Side-chain choices for a nanobody against a Bacteroidales thioredoxin

A binder to this site on a Bacteroidales thioredoxin faced a mixed chemical problem. Nonpolar side chains lay among charged groups and exposed backbone, spread over helices, loops and a strand. Covering such a surface means burying the nonpolar parts while replacing the hydrogen bonds that the polar parts make with water.

Target sequence: MPVIHLSEKEFSEKVVNIETISSQWKYKGDKPALIDFFATWCGPCKALSPILEELAEEYKDRIYIYKIDVDKEEKLSEIFGIRTVPTLLFSPLKGDPYMTSGVIPKHELKKKIEEILLK

Starting nanobody: ELQLVESGGGLVQAGGSLTVSCAASGRTLSDYVMGWSRQAPGKERELVAGIVTELFKFYADSVKGRFTISRDNAKNTLYLQMNSLKPEDTAMYYCAAQDQGTWSISDLDDYDYWGQGTQVTVSG

Predicted starting complex, target first:
Amino acid sequence: MPVIHLSEKEFSEKVVNIETISSQWKYKGDKPALIDFFATWCGPCKALSPILEELAEEYKDRIYIYKIDVDKEEKLSEIFGIRTVPTLLFSPLKGDPYMTSGVIPKHELKKKIEEILLK
Amino acid sequence: ELQLVESGGGLVQAGGSLTVSCAASGRTLSDYVMGWSRQAPGKERELVAGIVTELFKFYADSVKGRFTISRDNAKNTLYLQMNSLKPEDTAMYYCAAQDQGTWSISDLDDYDYWGQGTQVTVSG
């Protein structure tokens, strides 16, 4: 499963309807999702990108991994209050998402995937 | 350092409305995920509302449709508008903020800063 870039429209189709997000997080996917809010000028984001490709292969068929360019998708950045990159959003099949700002090592990222998304 | 001071509590009759406020100082409120919790006598504290942005909010099922969380960045103040109040809403109401790290809007344990509370009493 490749890492997939999302537009605002694709986010609304695949993740949650952004028009109803203030009412309830109703995740639409059939597998949990990890979402990376990044910018092309961001050095730590560039370092994270190959790690996400490795994880997308390692966790294929169990989770989706998405990326959102904060400069291209300003509405999404506004909704989630993204002030630093990278910022990761973890959307389990049920319940509210978790968010982590900044860079974390791959082994810690795998722990969060297991604990939040795959329990 | 972020300091939070609640106000606006009081005695109100069932079916009435009340707005509680939380004034922040030391830091800008808009930099934080904010929330309101409450604790009734003999009960555990529960999170009733949270706000990341005006477009991303949380409400507990027990208050959904009746309570509204909002903030006024110019006044550096968080609000909880409570409508259709019930005796079971009687509690000490606490303003809270999350610091950085891994967090969820609805997880009470992720809130790091707390005010001293304001009492809301709803008589039947």
């Amino acid at each position: 499963m490749p890492v997939i870039h999302l537009s605002e429209k694709e986010f609304s189709e695949k993740v949650v309807n952004i028009e109803t997000i203030s009412s309830q997080w109703k995740y639409k996917g059939d597998k949990p999702a990890l979402i990376d809010f990044f910018a092309t000028w961001c050095g730590p984001c560039k370092a994270l990108s190959p790690i996400l490709e490795e994880l997308a292969e390692e966790y294929k068929d169990r989770i989706y991994i998405y990326k959102i360019d904060v400069d291209k998708e300003e509405k999404l950045s506004e909704i989630f209050g993204i002030r630093t990159v990278p910022t990761l959003l973890f959307s389990p099949l049920k319940g509210d998402p978790y968010m982590t700002s900044g860079v974390i090592p791959k082994h810690e990222l795998k722990k969060k995937i297991e604990e939040i998304l795959l329990k | 350092e972020l300091q939070l001071v609640e106000s606006g509590g009081g005695l109100v009759q069932a079916g009435g409305s009340l707005t509680v406020s939380c004034a922040a100082s030391g830091r800008t409120l808009s930099d934080y995920v904010m929330g309101w919790s409450r604790q009734a006598p003999g009960k555990e504290r529960e999170l009733v509302a949270g706000i990341v942005t005006e477009l991303f909010k949380f409400y507990a099922d027990s208050v959904k449709g009746r309570f509204t969380i909002s903030r006024d960045n110019a006044k550096n103040t968080l609000y909880l508008q409570m409508n259709s109040l019930k005796p079971e809403d009687t509690a000490m109401y606490y303003c809270a903020a999350q610091d950085q790290g891994t967090w969820s809007i609805s997880d009470l344990d992720d809130y790091d800063y707390w005010g001293q509370g304001t009492q809301v009493t709803v008589s039947g």

All structures and binding effects described here were computed rather than measured. Residues are numbered sequentially along each chain, not by an antibody scheme. Each variant was made from the best design so far and compared with it, and substitutions were carried forward only where stated.

The F56V variant, altered in CDR2, was predicted to bind far more weakly. The phenylalanine had rested against target I21, W25, I79 and F80, with its backbone hydrogen bonded to target S22. With valine, no reliable binding arrangement emerged, probably because the short side chain could not fill this hydrophobic patch.

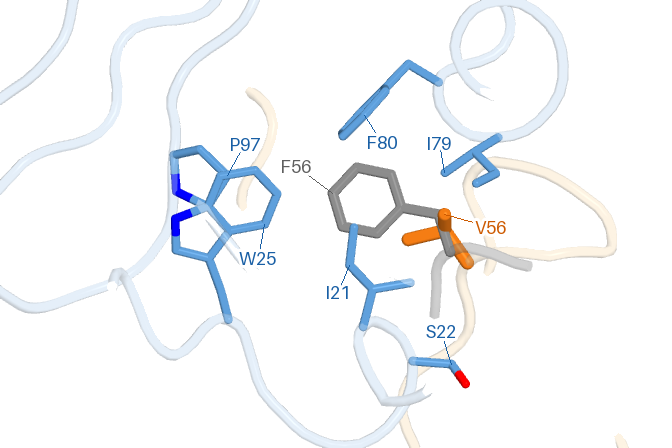
F56V near target I21, W25, I79 and F80, with the old side chain gray, the new one orange and target residues blue. Each close-up shows one of several predicted models, with close polar atoms joined by dashes; only those that persist from model to model count as bonds in the text.

In CDR3, W103L weakened predicted binding. Leucine preserved both the packing and the backbone hydrogen bond with target M99, and binder F58 gained contact with target D96. However, binder L55 lost its contacts with target S22 and E78, and binder T102 its hydrogen bond to target T100. The larger tryptophan may have helped seat both loops.

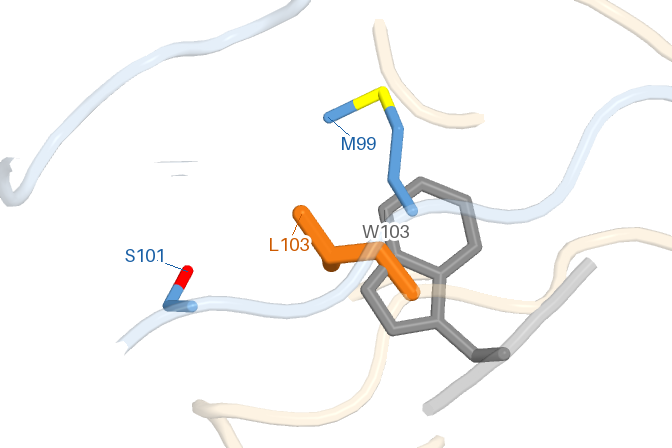
W103L beside target M99 and S101.

G101D, also in CDR3, was predicted to bind more tightly and was carried forward. Glycine had only grazed the target strand, whereas aspartate formed a backbone-to-backbone hydrogen bond with target S101. Binder K57 also met target S22, although hydrogen bonds to target R83 and S22 disappeared. Because the new bond used the main chain, the benefit may have come from loop shape rather than charge.

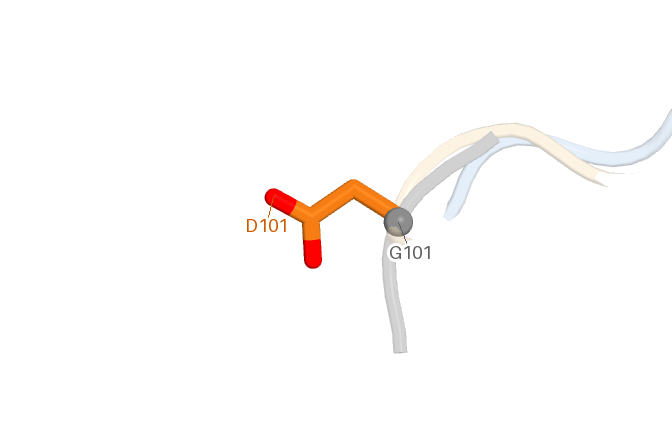
G101D in the binder's CDR3.

S104R left predicted binding about the same. This CDR3 serine had touched target Y98 and hydrogen bonded to the backbone of target P97. Arginine lay along target D96, P97 and Y98 and bonded to Y98, while binder D107 lost its own bond to that tyrosine. Gains and losses apparently balanced.

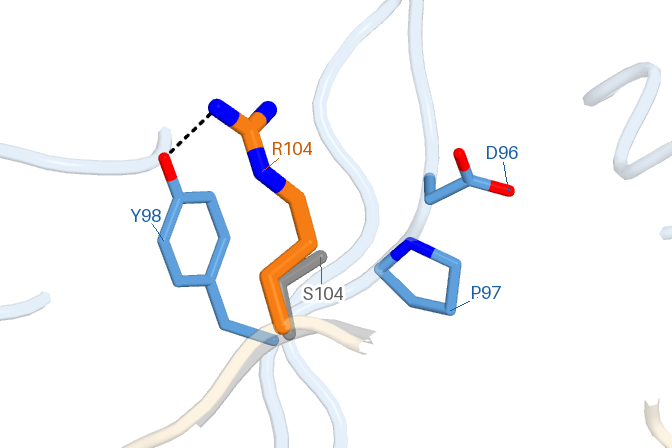
S104R beside target D96, P97 and Y98.

With K57A in CDR2, the nanobody was predicted to bind more weakly. Lysine had leaned on target S22 and paired its backbone with that of target I21, but alanine scarcely reached this loop. CDR3 also lost hydrogen bonds to target K112 and P97, suggesting that the disturbance spread across the interface.

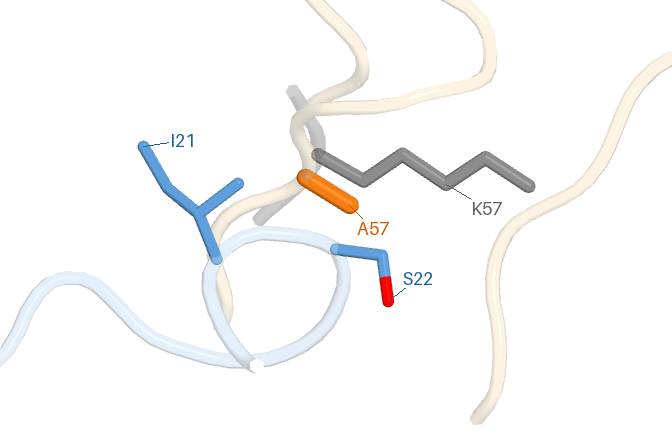
K57A beside target I21 and S22.

The neighboring substitution F58L gave weaker predicted binding. Phenylalanine had only brushed target D96, while leucine settled against target Q24, W25 and D96. That local gain seems to have been outweighed in CDR3, which lost hydrogen bonds to target K112 and P97 and packing against D96.

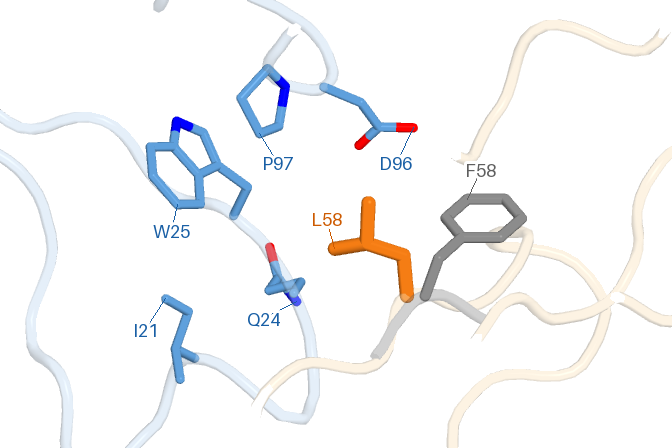
F58L near target Q24, W25 and D96.

The CDR3 variant D110P was predicted to bind more weakly. Aspartate had made marginal contact with target Y98, and proline had no consistent partner. Hydrogen bonds came and went elsewhere, while binder F56 and K57 lost packing against target P97 and S22, respectively. Proline restricts the backbone, so it may have acted indirectly by reshaping the loop.

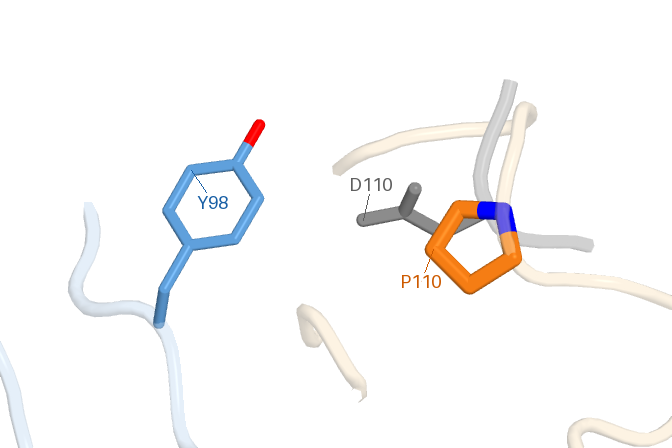
D110P near target Y98.

Combining F56L/D101S/T102I made predicted binding far weaker. The original residues had covered the hydrophobic patch around target W25 and hydrogen bonded to target T100, S101 and K112, but the variant could not be placed on the target with confidence. Removal of the ring at binder position 56 was a plausible cause, given F56V, although the three effects could not be separated.

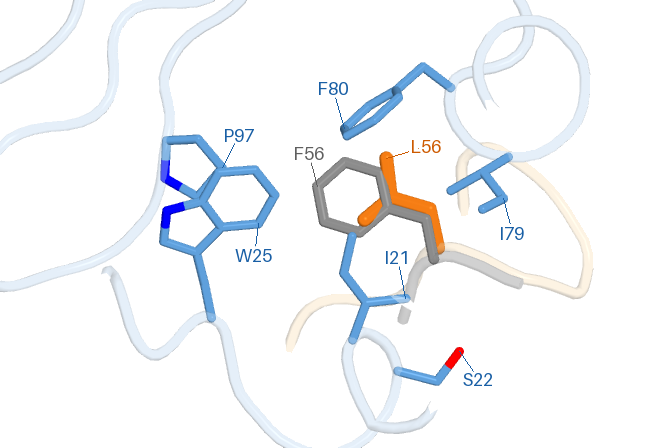
F56L near target I21, W25, I79 and F80.

Y59F, in CDR2, made little difference to predicted binding. Tyrosine had rested against target S23, whereas phenylalanine only skimmed target S22. Neither the hydroxyl group nor that contact appeared to contribute much.

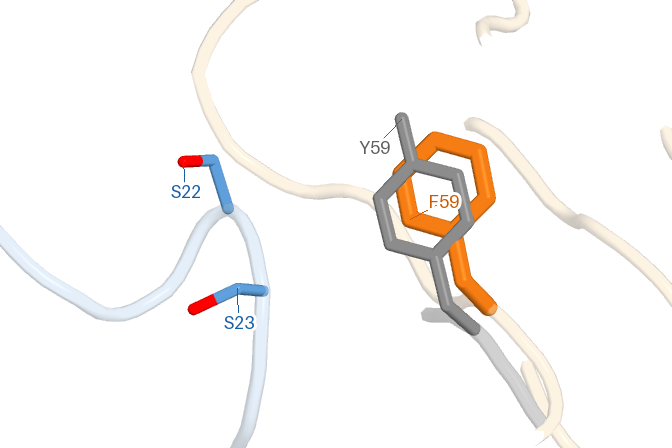
Y59F beside target S22 and S23.

The K57A/F58L/D110R variant was predicted to bind more tightly and became the best design so far. The backbone hydrogen bond at binder position 57 moved from target I21 to S23. Where their predecessors had made only glancing contact, L58 fitted against target Q24, W25 and D96, and R110 against target Y98. Binder Q100 also engaged target R83, although bonds to target K112 and P97 were lost.

K57A and F58L had each been unfavorable alone. D110R might have outweighed their costs, or the substitutions might have cooperated, but without a variant carrying D110R alone the credit belonged to the set.

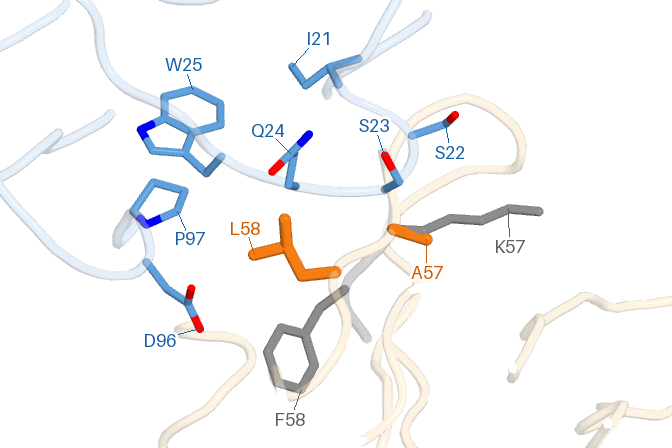
K57A and F58L near target I21, S23, Q24, W25 and D96.

Predicted binding weakened with L55G in CDR2. Leucine had lain against E78 and I79 on a target helix, and glycine, lacking a side chain, made only faint contact. The lost nonpolar packing probably mattered more than a new hydrogen bond between binder framework residue K64 and target Q24.

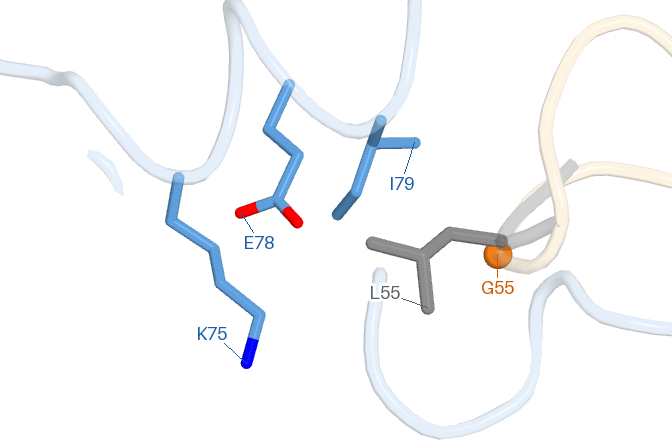
L55G beside target K75, E78 and I79.

A57G was predicted to bind about as tightly as the best design so far. Alanine had paired its backbone with target S23, and glycine extended this pairing to target I21 and Q24. Further hydrogen bonds formed elsewhere, but binder L58 lost its packing against target Q24 and W25, which may have cancelled any benefit.

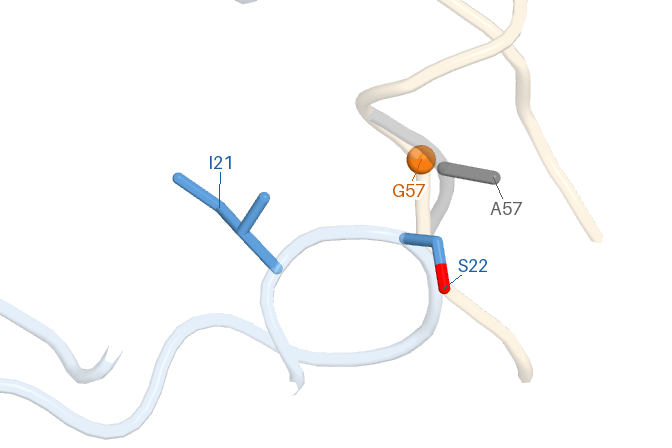
A57G beside target I21 and S22.

S104T had no appreciable effect on predicted binding. In this background, serine only grazed target P97 and Y98, and threonine remained similarly detached, although the backbone of binder S106 gained a hydrogen bond to target D96. The added methyl group apparently found little to cover.

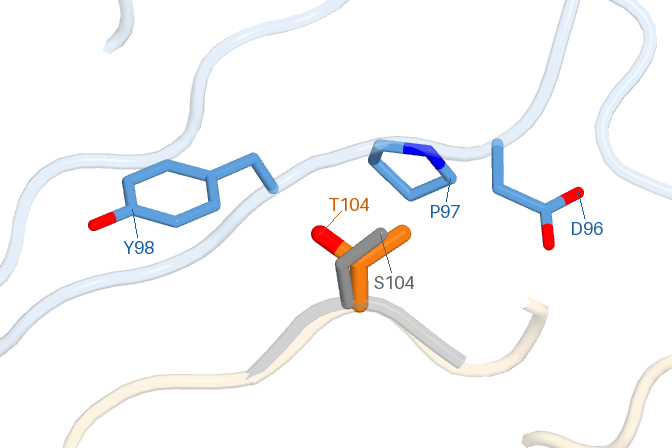
S104T near target D96, P97 and Y98.

With T102Y in CDR3, the design was predicted to bind more weakly. Threonine had fitted against target Y98 and T100 and hydrogen bonded to the latter. Tyrosine retained only the packing with T100, presumably because its ring held the hydroxyl too far out to bond with the strand.

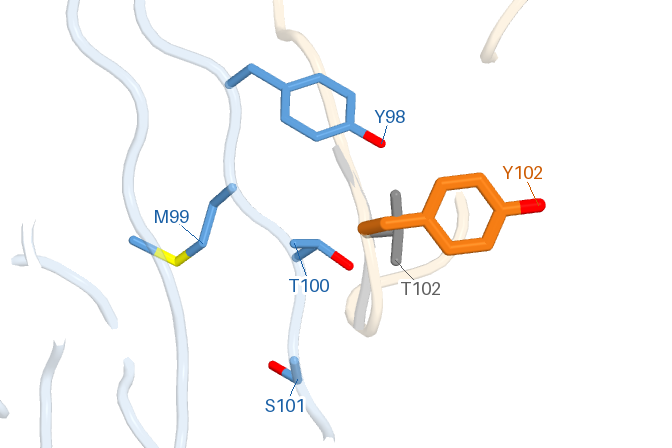
T102Y beside target Y98, M99, T100 and S101.

S104R, now made in the background containing K57A/F58L/D110R, was predicted to bind more tightly and was kept. In place of serine's slight contacts, arginine formed a salt bridge with target D96, hydrogen bonded to its backbone and lay against target Y98. The backbones of binder I105 and S106 also bonded to D96. The same substitution had earlier been neutral, perhaps because it then displaced existing hydrogen bonds and formed no salt bridge.

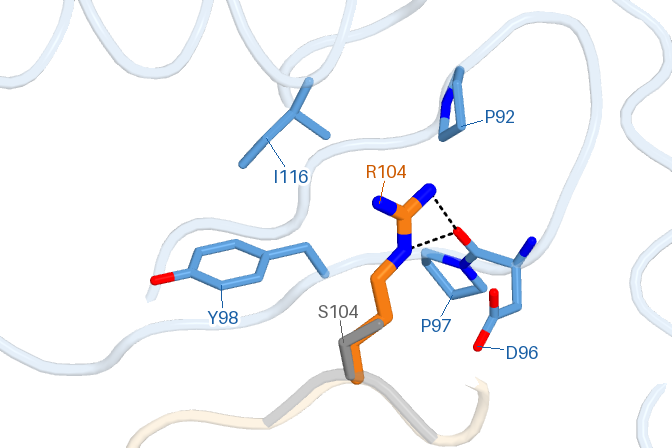
S104R near target P92, D96, P97, Y98 and I116.

The best design overall carried K57A/F58L/G101D/S104R/D110R. It was predicted to bind far more tightly than the starting nanobody, with a confidently modelled interface.

Final sequence: ELQLVESGGGLVQAGGSLTVSCAASGRTLSDYVMGWSRQAPGKERELVAGIVTELFALYADSVKGRFTISRDNAKNTLYLQMNSLKPEDTAMYYCAAQDQDTWRISDLDRYDYWGQGTQVTVSG

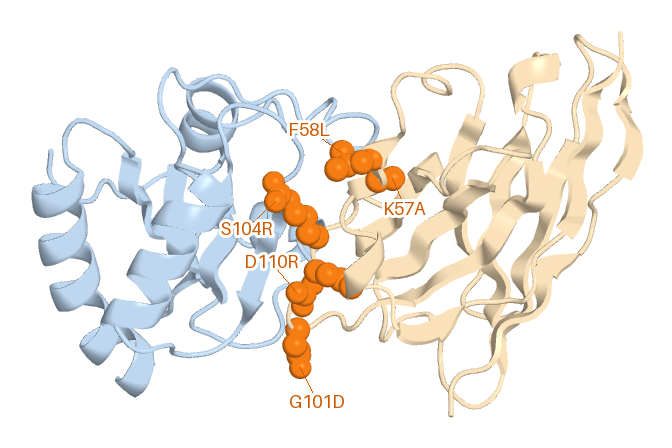
The final complex, with the target pale blue, the binder pale orange and the side chains that differ from the start as orange spheres.

Against this target, the predictions favored a hydrophobic CDR2 working with a more polar CDR3. In CDR2, they favored aromatic F56 against target I21, W25, I79 and F80, supported by nonpolar L55 on the target helix. In CDR3, they favored D101 and bulky W103 pairing their backbones with the target strand, with small, hydroxyl-bearing T102 between them. A long, positive side chain at binder position 104 complemented target D96, but helped only once A57, L58 and R110 were present.

The predictions disfavored smaller side chains at binder positions 55, 56 and 103, a large ring at 102, proline at 110, and either K57A or F58L alone. Added contacts at one position were best judged by what the rest of the interface gave up for them.